# Refining an antibody against a DUF4325 protein

The target is an archaeal DUF4325 domain-containing protein, possibly a single domain of it. The site our antibody Fv faces combines strands, helices and loops.

Target sequence: MITCQSETILSLRAQVSSNLALRYSADDLFDYINNLNESRIVLDFSGIESITRSFAHQYILNKSKSNKQIVECDVPINIKPMFELVERQHSNQRREAIIAI

Starting Fv: VH: EVQLVQSGAEVKKPGASVKVSCEASGYDLTSSFLNWVRQATGQGPEWMGWMNPKNGDTGYAQKFQGRVTLTGDTSISTAYMELSSLRSEDTAVYYCAREAIDYGFLSSPHLDLWGRGTLVTVSS VL: DIVMTQSPSILSASVGDRVTITCRASQTIDYRLAWYQQKPAEAPKLLIYKASTLQSGVPSRFSGSGSGTEFTLTISSLQPDDFGIYYCQQRLPSQMNFGQGTKVEIK

The two are predicted to dock like this:
Amino acid sequence: MITCQSETILSLRAQVSSNLALRYSADDLFDYINNLNESRIVLDFSGIESITRSFAHQYILNKSKSNKQIVECDVPINIKPMFELVERQHSNQRREAIIAI
Amino acid sequence: EVQLVQSGAEVKKPGASVKVSCEASGYDLTSSFLNWVRQATGQGPEWMGWMNPKNGDTGYAQKFQGRVTLTGDTSISTAYMELSSLRSEDTAVYYCAREAIDYGFLSSPHLDLWGRGTLVTVSS
Amino acid sequence: DIVMTQSPSILSASVGDRVTITCRASQTIDYRLAWYQQKPAEAPKLLIYKASTLQSGVPSRFSGSGSGTEFTLTISSLQPDDFGIYYCQQRLPSQMNFGQGTKVEIK
Repeated sequence: MITCQSETILSLRAQVSSNLALRYSADDLFDYINNLNESRIVLDFSGIESITRSFAHQYILNKSKSNKQIVECDVPINIKPMFELVERQHSNQRREAIIAI
Repeated sequence: EVQLVQSGAEVKKPGASVKVSCEASGYDLTSSFLNWVRQATGQGPEWMGWMNPKNGDTGYAQKFQGRVTLTGDTSISTAYMELSSLRSEDTAVYYCAREAIDYGFLSSPHLDLWGRGTLVTVSS
Repeated sequence: DIVMTQSPSILSASVGDRVTITCRASQTIDYRLAWYQQKPAEAPKLLIYKASTLQSGVPSRFSGSGSGTEFTLTISSLQPDDFGIYYCQQRLPSQMNFGQGTKVEIK
């Protein structure tokens, strides 16, 4: 288990749900985070059971726009692949947007 | 042309304080956190802390808590490290270093731009 | 505290050799490890972050691998410009400790 030593450790399960399903929930999470005083926020993924592509996509997008430095800890191994997939797709979309039509 | 320009070498007596400056050139100081790292001769680098230039927020390594103060002045694009109650074991090269921002999942901040270092010598 | 232990302390190799430097963390740090190169009288230079991601502008002969507690930096074909000291650094939010270093000497 990784020890998280930050002034703010935010439980993702407590803040959202053990099942990360809705885009809206990712928006609400980041509305809360962006209003915190701290510059560095630790998100604790302990107890997360499932994630949808919609939540993962919105999470990555909102993180890229946030002025907070966000560090994820205790991410379950069954959750990582969805984020890896979405990151690949997000990177491809960014590359396509750079190309002028 | 992107660089961190540090102040010159300092010689101090035990018990004194030192303040090292670090000027961001070619980029916006407020776009990322700034870290300070020191290195004694023949030793590995030692992380001292980070500072967010936008709002002055800081995080210090436990070893330096109470002796180090990290600050910034965005009007002149400059960060400062002040170390008080100097001892001979504080003799080292002091570096400022910029954190790179990782937008991806599982962020791992890393130090992608370093100043050339400032030698601080503490001797009787 | 998380202790970072590098091995070997000193490595002598010939130009063209494949060299491997190891870094071990006393506790799991997942993939949150960076590698730096430091030449005499210079600041460290970032080579690799997130254990295996190559920093822009770093030659492709450098690669990193590992996760958890065991990490390696590999130079596939050692060049004269590669001499120096290599440091690993763990990047957990609470501690950002460096290893003690591995000196690479070219014969």

All structures and binding effects here are computed, and none is measured. Numbering runs sequentially along each chain, following no antibody scheme. Each variant is built on the best design so far, the reference, and compared with it.

## Variant 1

With heavy-chain Y to F at position 103 and F to V at position 105, the reference remains the better predicted binder. In CDR-H3, Y103 rests against target S64, while F105 nestles among target F45, Y59, V75 and F83. Valine probably underfills that hydrophobic pocket, though the variant cannot be placed reliably.

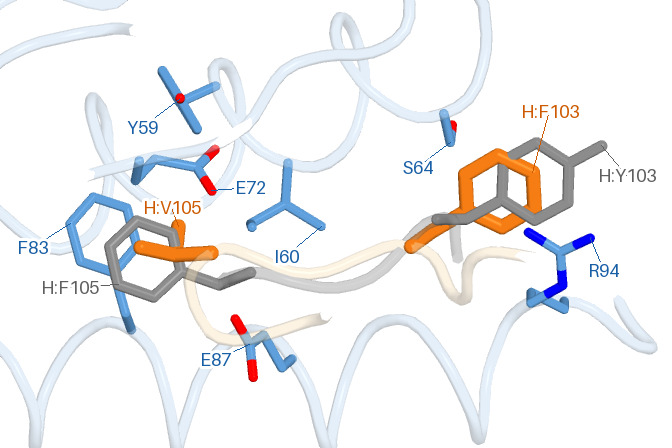
Heavy-chain F to V at position 105 and Y to F at position 103, old side chains gray and new orange, with target residues including Y59, S64 and F83 in blue. Here and below, any dashes link polar atoms that lie close in one sampled model; a bond that most other predictions lack is treated as absent in the text.

## Variant 2

For heavy-chain G to D at position 104 and L to D at position 106, the prediction is a large decrease in binding. The original CDR-H3 residues use their backbones to hydrogen-bond with target K63 and E72, respectively. No dependable complex emerges, but added carboxylates may distort the loop or repel nearby target glutamates.

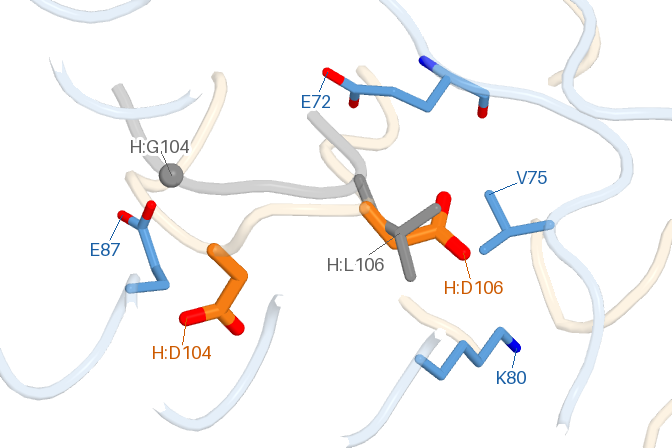
Heavy-chain G to D at position 104 and L to D at position 106, with target E72, V75, K80 and E87.

## Variant 3

Heavy-chain F to Y at position 33 and P to N at position 109 make the computed binding outlook strongly negative. F33 in CDR-H1 lies against target S39, R40 and Q69, and P109 in CDR-H3 also meets Q69. Extra polarity may disturb this packing, although the new arrangement is uncertain.

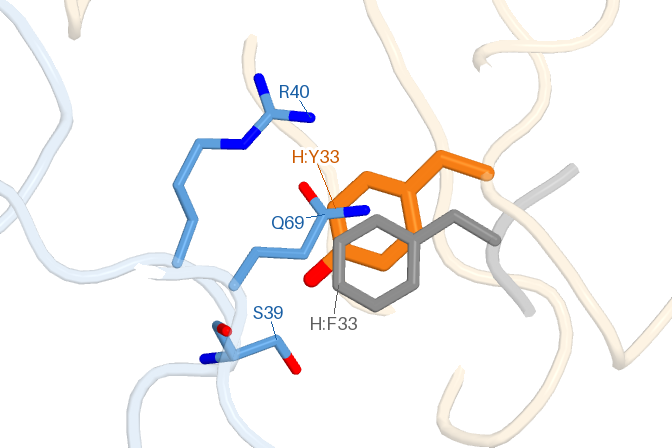
Heavy-chain F to Y at position 33, with target S39, R40 and Q69.

## Variant 4

After heavy-chain L to I at position 106 and light-chain D to H at position 30, the complex is expected to form less readily. D30 in CDR-L1 makes a salt bridge with target K80 that histidine cannot reproduce. Branched isoleucine might also strain the backbone bond to target E72, but there is no reliable structure to check.

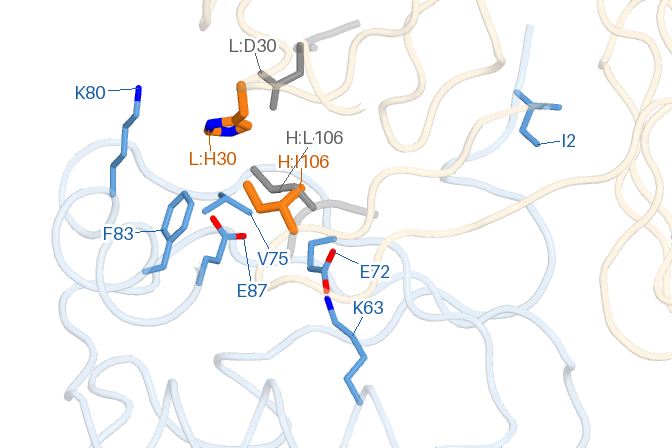
Heavy-chain L to I at position 106 and light-chain D to H at position 30, with target E72, V75 and K80.

## Variant 5

Heavy-chain D to I at position 102 and G to F at position 104 leave the reference by far the better predicted binder. D102 has no stable partner, whereas the G104 backbone bonds to target K63. The variant's placement is unresolved, but I suspect CDR-H3 needs glycine's small size or flexibility here.

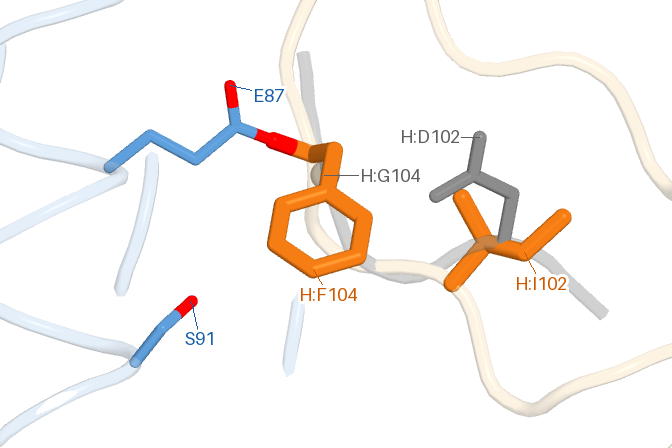
Heavy-chain D to I at position 102 and G to F at position 104, with target E87 and S91.

## Variant 6

With heavy-chain E to N at position 99 and P to S at position 109, predicted binding falls sharply. E99 in CDR-H3 forms a salt bridge with target R40 and a hydrogen bond with Q69, against which heavy-chain P109 rests. Losing the charge is a plausible cause, though no trustworthy geometry emerges.

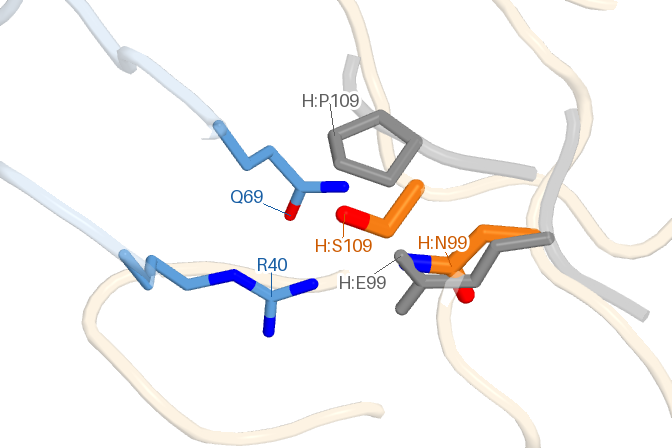
Heavy-chain E to N at position 99 and P to S at position 109, overlaid on the earlier pose, with target R40 and Q69.

## Variant 7

For heavy-chain G to Y at position 59 and Y to S at position 103, the computed binding outlook is positive. The new CDR-H2 tyrosine reaches target E7, while serine gives up the contact with target S64. Heavy-chain I101 now meets target Q69, and heavy-chain E99 loses its hydrogen bond there. Added reach or a less crowded CDR-H3 could be responsible. Both changes enter the reference.

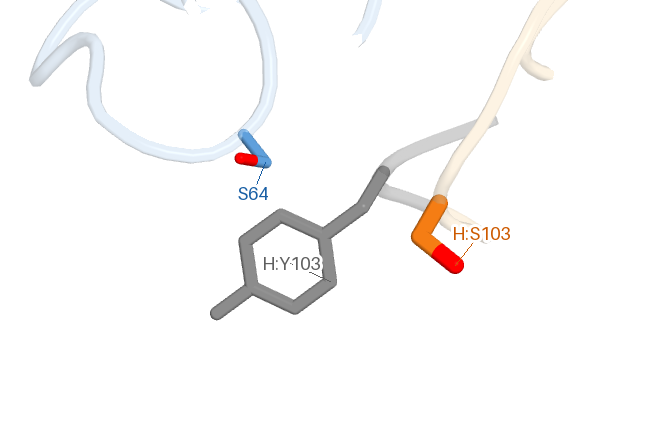
Heavy-chain Y to S at position 103, with target S64.

## Variant 8

After heavy-chain I to N at position 101 and L to I at position 106, the complex is expected to form far less readily. I101 lies against target Q69, and L106 touches target K80 while bonding to E72. Lost nonpolar surface or branching near the backbone could unsettle CDR-H3, but the model is too uncertain to tell.

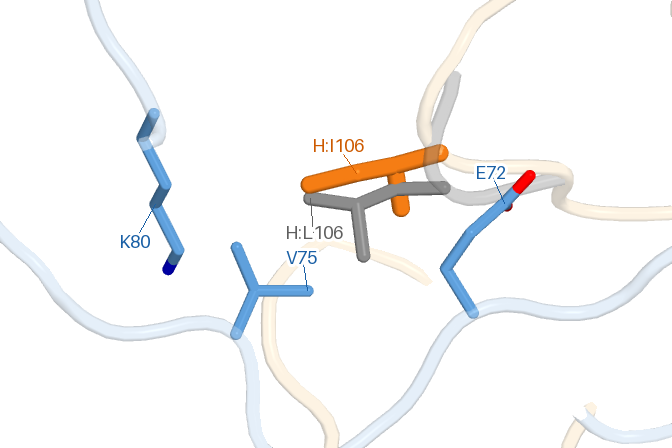
Heavy-chain L to I at position 106, with target E72, V75 and K80.

## Variant 9

With heavy-chain Y to G at position 59 and light-chain S to T at position 94, predicted binding roughly matches the reference, which stays. Glycine loses the contact with target E7. In CDR-L3, threonine only grazes E7, whereas serine engages target Q5, S6 and E7. Heavy-chain E99 regains its bond to target Q69, perhaps compensating, and the tyrosine looks dispensable.

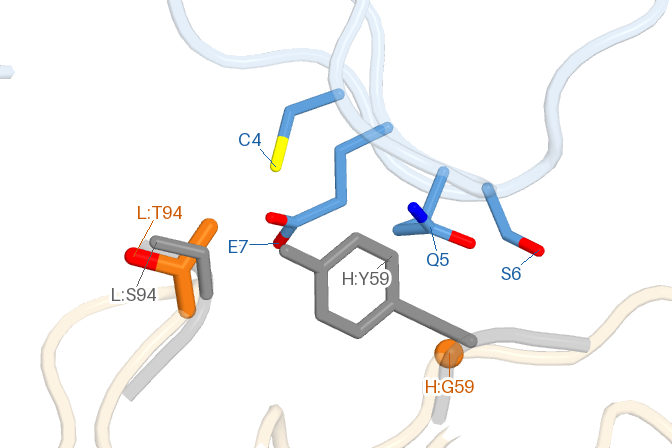
Heavy-chain Y to G at position 59 and light-chain S to T at position 94, with target Q5, S6 and E7.

## Variant 10

For heavy-chain N to L at position 52 and L to F at position 106, the prediction is a decrease in binding. Leucine in CDR-H2 cannot keep asparagine's hydrogen bond to target S39. Phenylalanine contacts target V75 and K80 but loses the backbone bond to E72. The added packing apparently fails to repay those bonds.

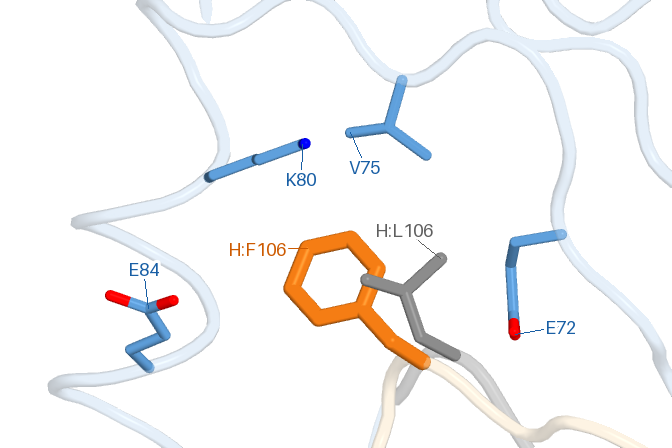
Heavy-chain L to F at position 106, with target E72, V75 and K80.

## Variant 11

Heavy-chain S to G at position 107 and light-chain S to M at position 94 give a roughly neutral computed binding outlook, and neither is kept. CDR-H3 loses a hydrogen bond to target K63, and methionine trades bonds to target Q5 and E7 for packing against S6 and R40. Heavy-chain L106 also settles against target E72, so new packing may offset the losses.

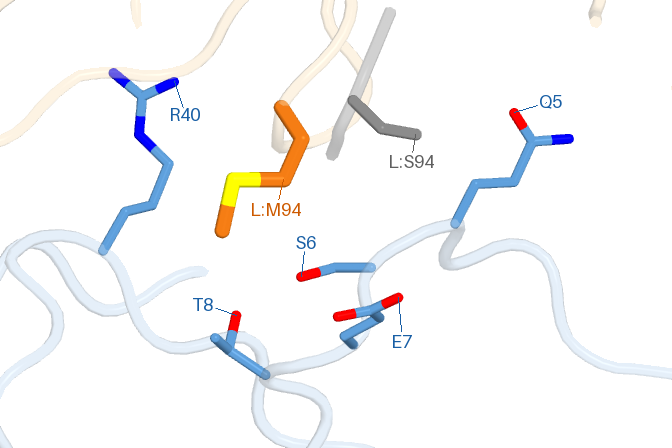
Light-chain S to M at position 94, with target Q5, S6, E7 and R40.

## Variant 12

After heavy-chain I to Y at position 101 and P to L at position 109, the complex is expected to form more readily. Tyrosine keeps the contact with target Q69, extends to I70 and hydrogen-bonds to its backbone, a good use of a ring with a polar tip beside a strand. Leucine lies against target R40, which proline only brushes. These gains seem to outweigh lost CDR-H2 contacts with target S39, and the variant becomes the reference.

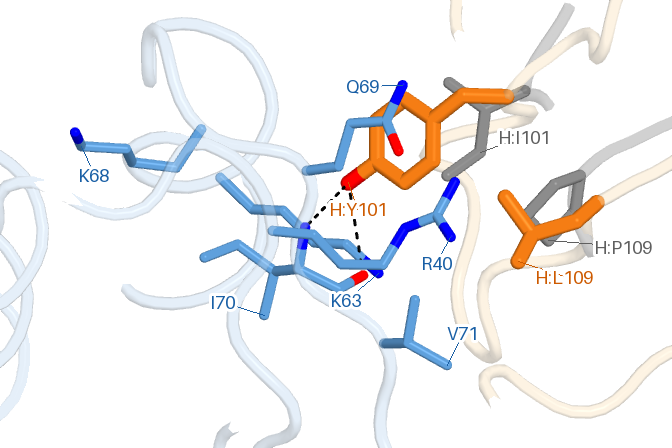
Heavy-chain I to Y at position 101 and P to L at position 109, with target R40, Q69 and I70.

## Variant 13

Heavy-chain W to Q at position 50 and light-chain D to W at position 30 leave the reference the better predicted binder. Glutamine in CDR-H2 turns a glancing contact with target R40 into a hydrogen bond. However, the light-chain salt bridge to target K80 gives way to simple packing, and heavy-chain S107 loses its bond to target K63. As in variant 4, the missing charge is a likely contributor.

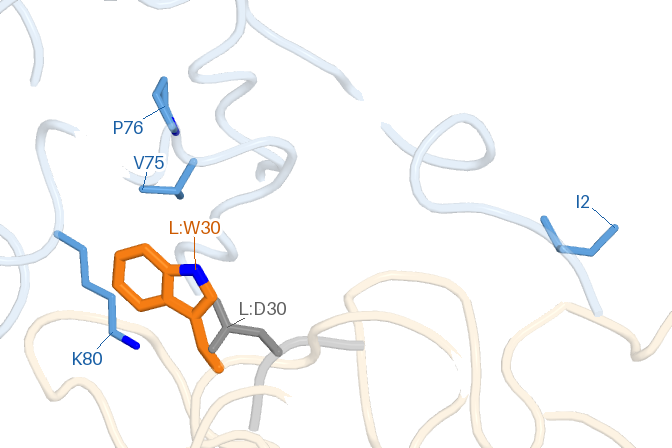
Light-chain D to W at position 30, with target I2 and K80.

## Variant 14

With heavy-chain Y to V at position 59 and light-chain P to W at position 93, predicted binding decreases. Valine scarcely reaches target E7. In CDR-L3, proline fits against target V42 and V71, whereas tryptophan lies on T3, C4, Q5 and C73. Leaving that hydrophobic patch may cost more than heavy-chain D57 recovers by bonding again to target S39.

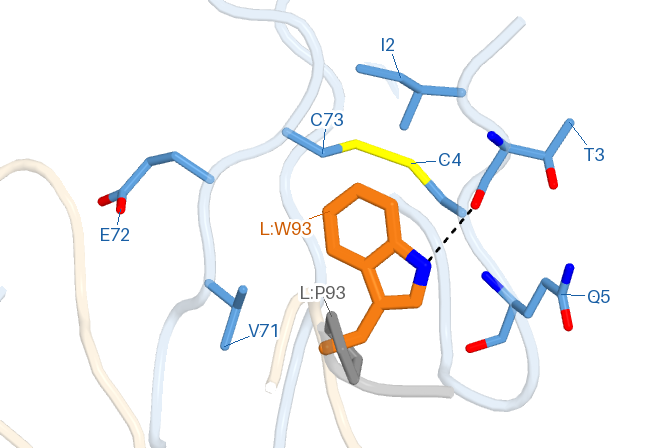
Light-chain P to W at position 93, with target T3, C4, Q5, V71 and C73.

## Variant 15

For heavy-chain F to M at position 33 and Y to I at position 101, the computed binding outlook is strongly negative. Methionine preserves contact with target R40 and Q69, but isoleucine loses both packing and bonding to I70. Heavy-chain S103 and L109 also release target K63 and R40, respectively. This suggests tyrosine helps seat CDR-H3, although methionine may share the cost.

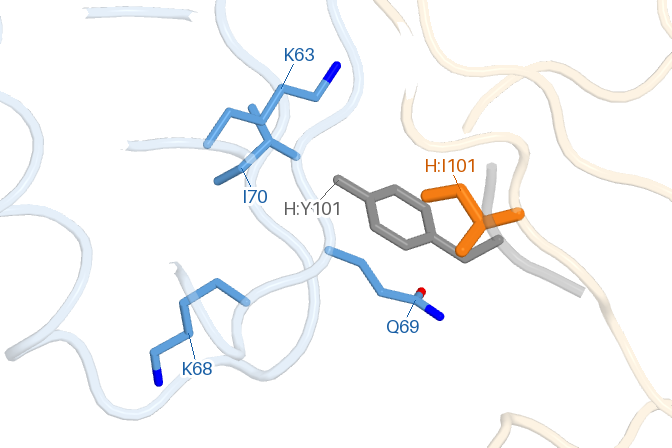
Heavy-chain Y to I at position 101, with target K63, Q69 and I70.

## Variant 16

After heavy-chain D to R at position 57 and S to V at position 108, the complex is expected to form more readily. D57 in CDR-H2 has no stable partner, while the longer, positive arginine forms salt bridges with target E7 and E38. Position 108 in CDR-H3 makes no lasting contact either way, so charge pairing is the likelier explanation, though it is not tested alone. Both changes are kept.

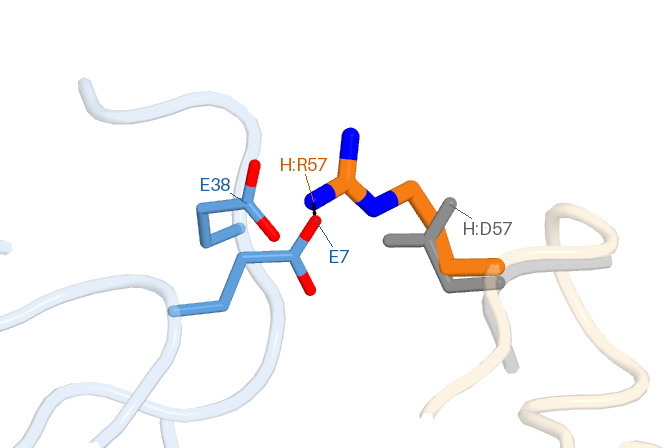
Heavy-chain D to R at position 57, with target E7 and E38.

## The final design

Variant 16 is the best overall, with a confidently modelled interface and far better predicted binding than the start. It carries heavy-chain R57, Y59, Y101, S103, V108 and L109, with the light chain unchanged.

Final Fv: VH: EVQLVQSGAEVKKPGASVKVSCEASGYDLTSSFLNWVRQATGQGPEWMGWMNPKNGRTYYAQKFQGRVTLTGDTSISTAYMELSSLRSEDTAVYYCAREAYDSGFLSVLHLDLWGRGTLVTVSS VL: DIVMTQSPSILSASVGDRVTITCRASQTIDYRLAWYQQKPAEAPKLLIYKASTLQSGVPSRFSGSGSGTEFTLTISSLQPDDFGIYYCQQRLPSQMNFGQGTKVEIK

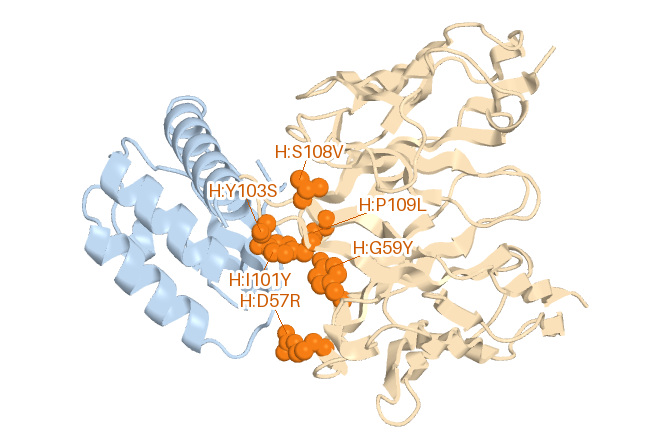
The final complex, with the target pale blue, the binder pale orange and side chains that differ from the start as orange spheres.

## What this target wants

Because the changes come in pairs, preferences at single positions are inferences. In the heavy chain, the predictions favor a large hydrophobic F105 in the pocket by target Y59, V75 and F83, flanked by a small G104 and by L106. They favor a hydrogen-bonding aromatic, Y101, beside target I70, and nonpolar F33 and L109 against target R40. Compact light-chain P93 suits target V42 and V71.

Around this core, they favor complementary charges: heavy-chain E99 for target R40, light-chain D30 for target K80, and heavy-chain R57 for target E7 and E38. Light-chain position 94 appears more tolerant. The predictions argue against removing those binder acids, shrinking heavy-chain F105, replacing its immediate neighbours, or putting small polar residues at heavy-chain positions 101 and 109.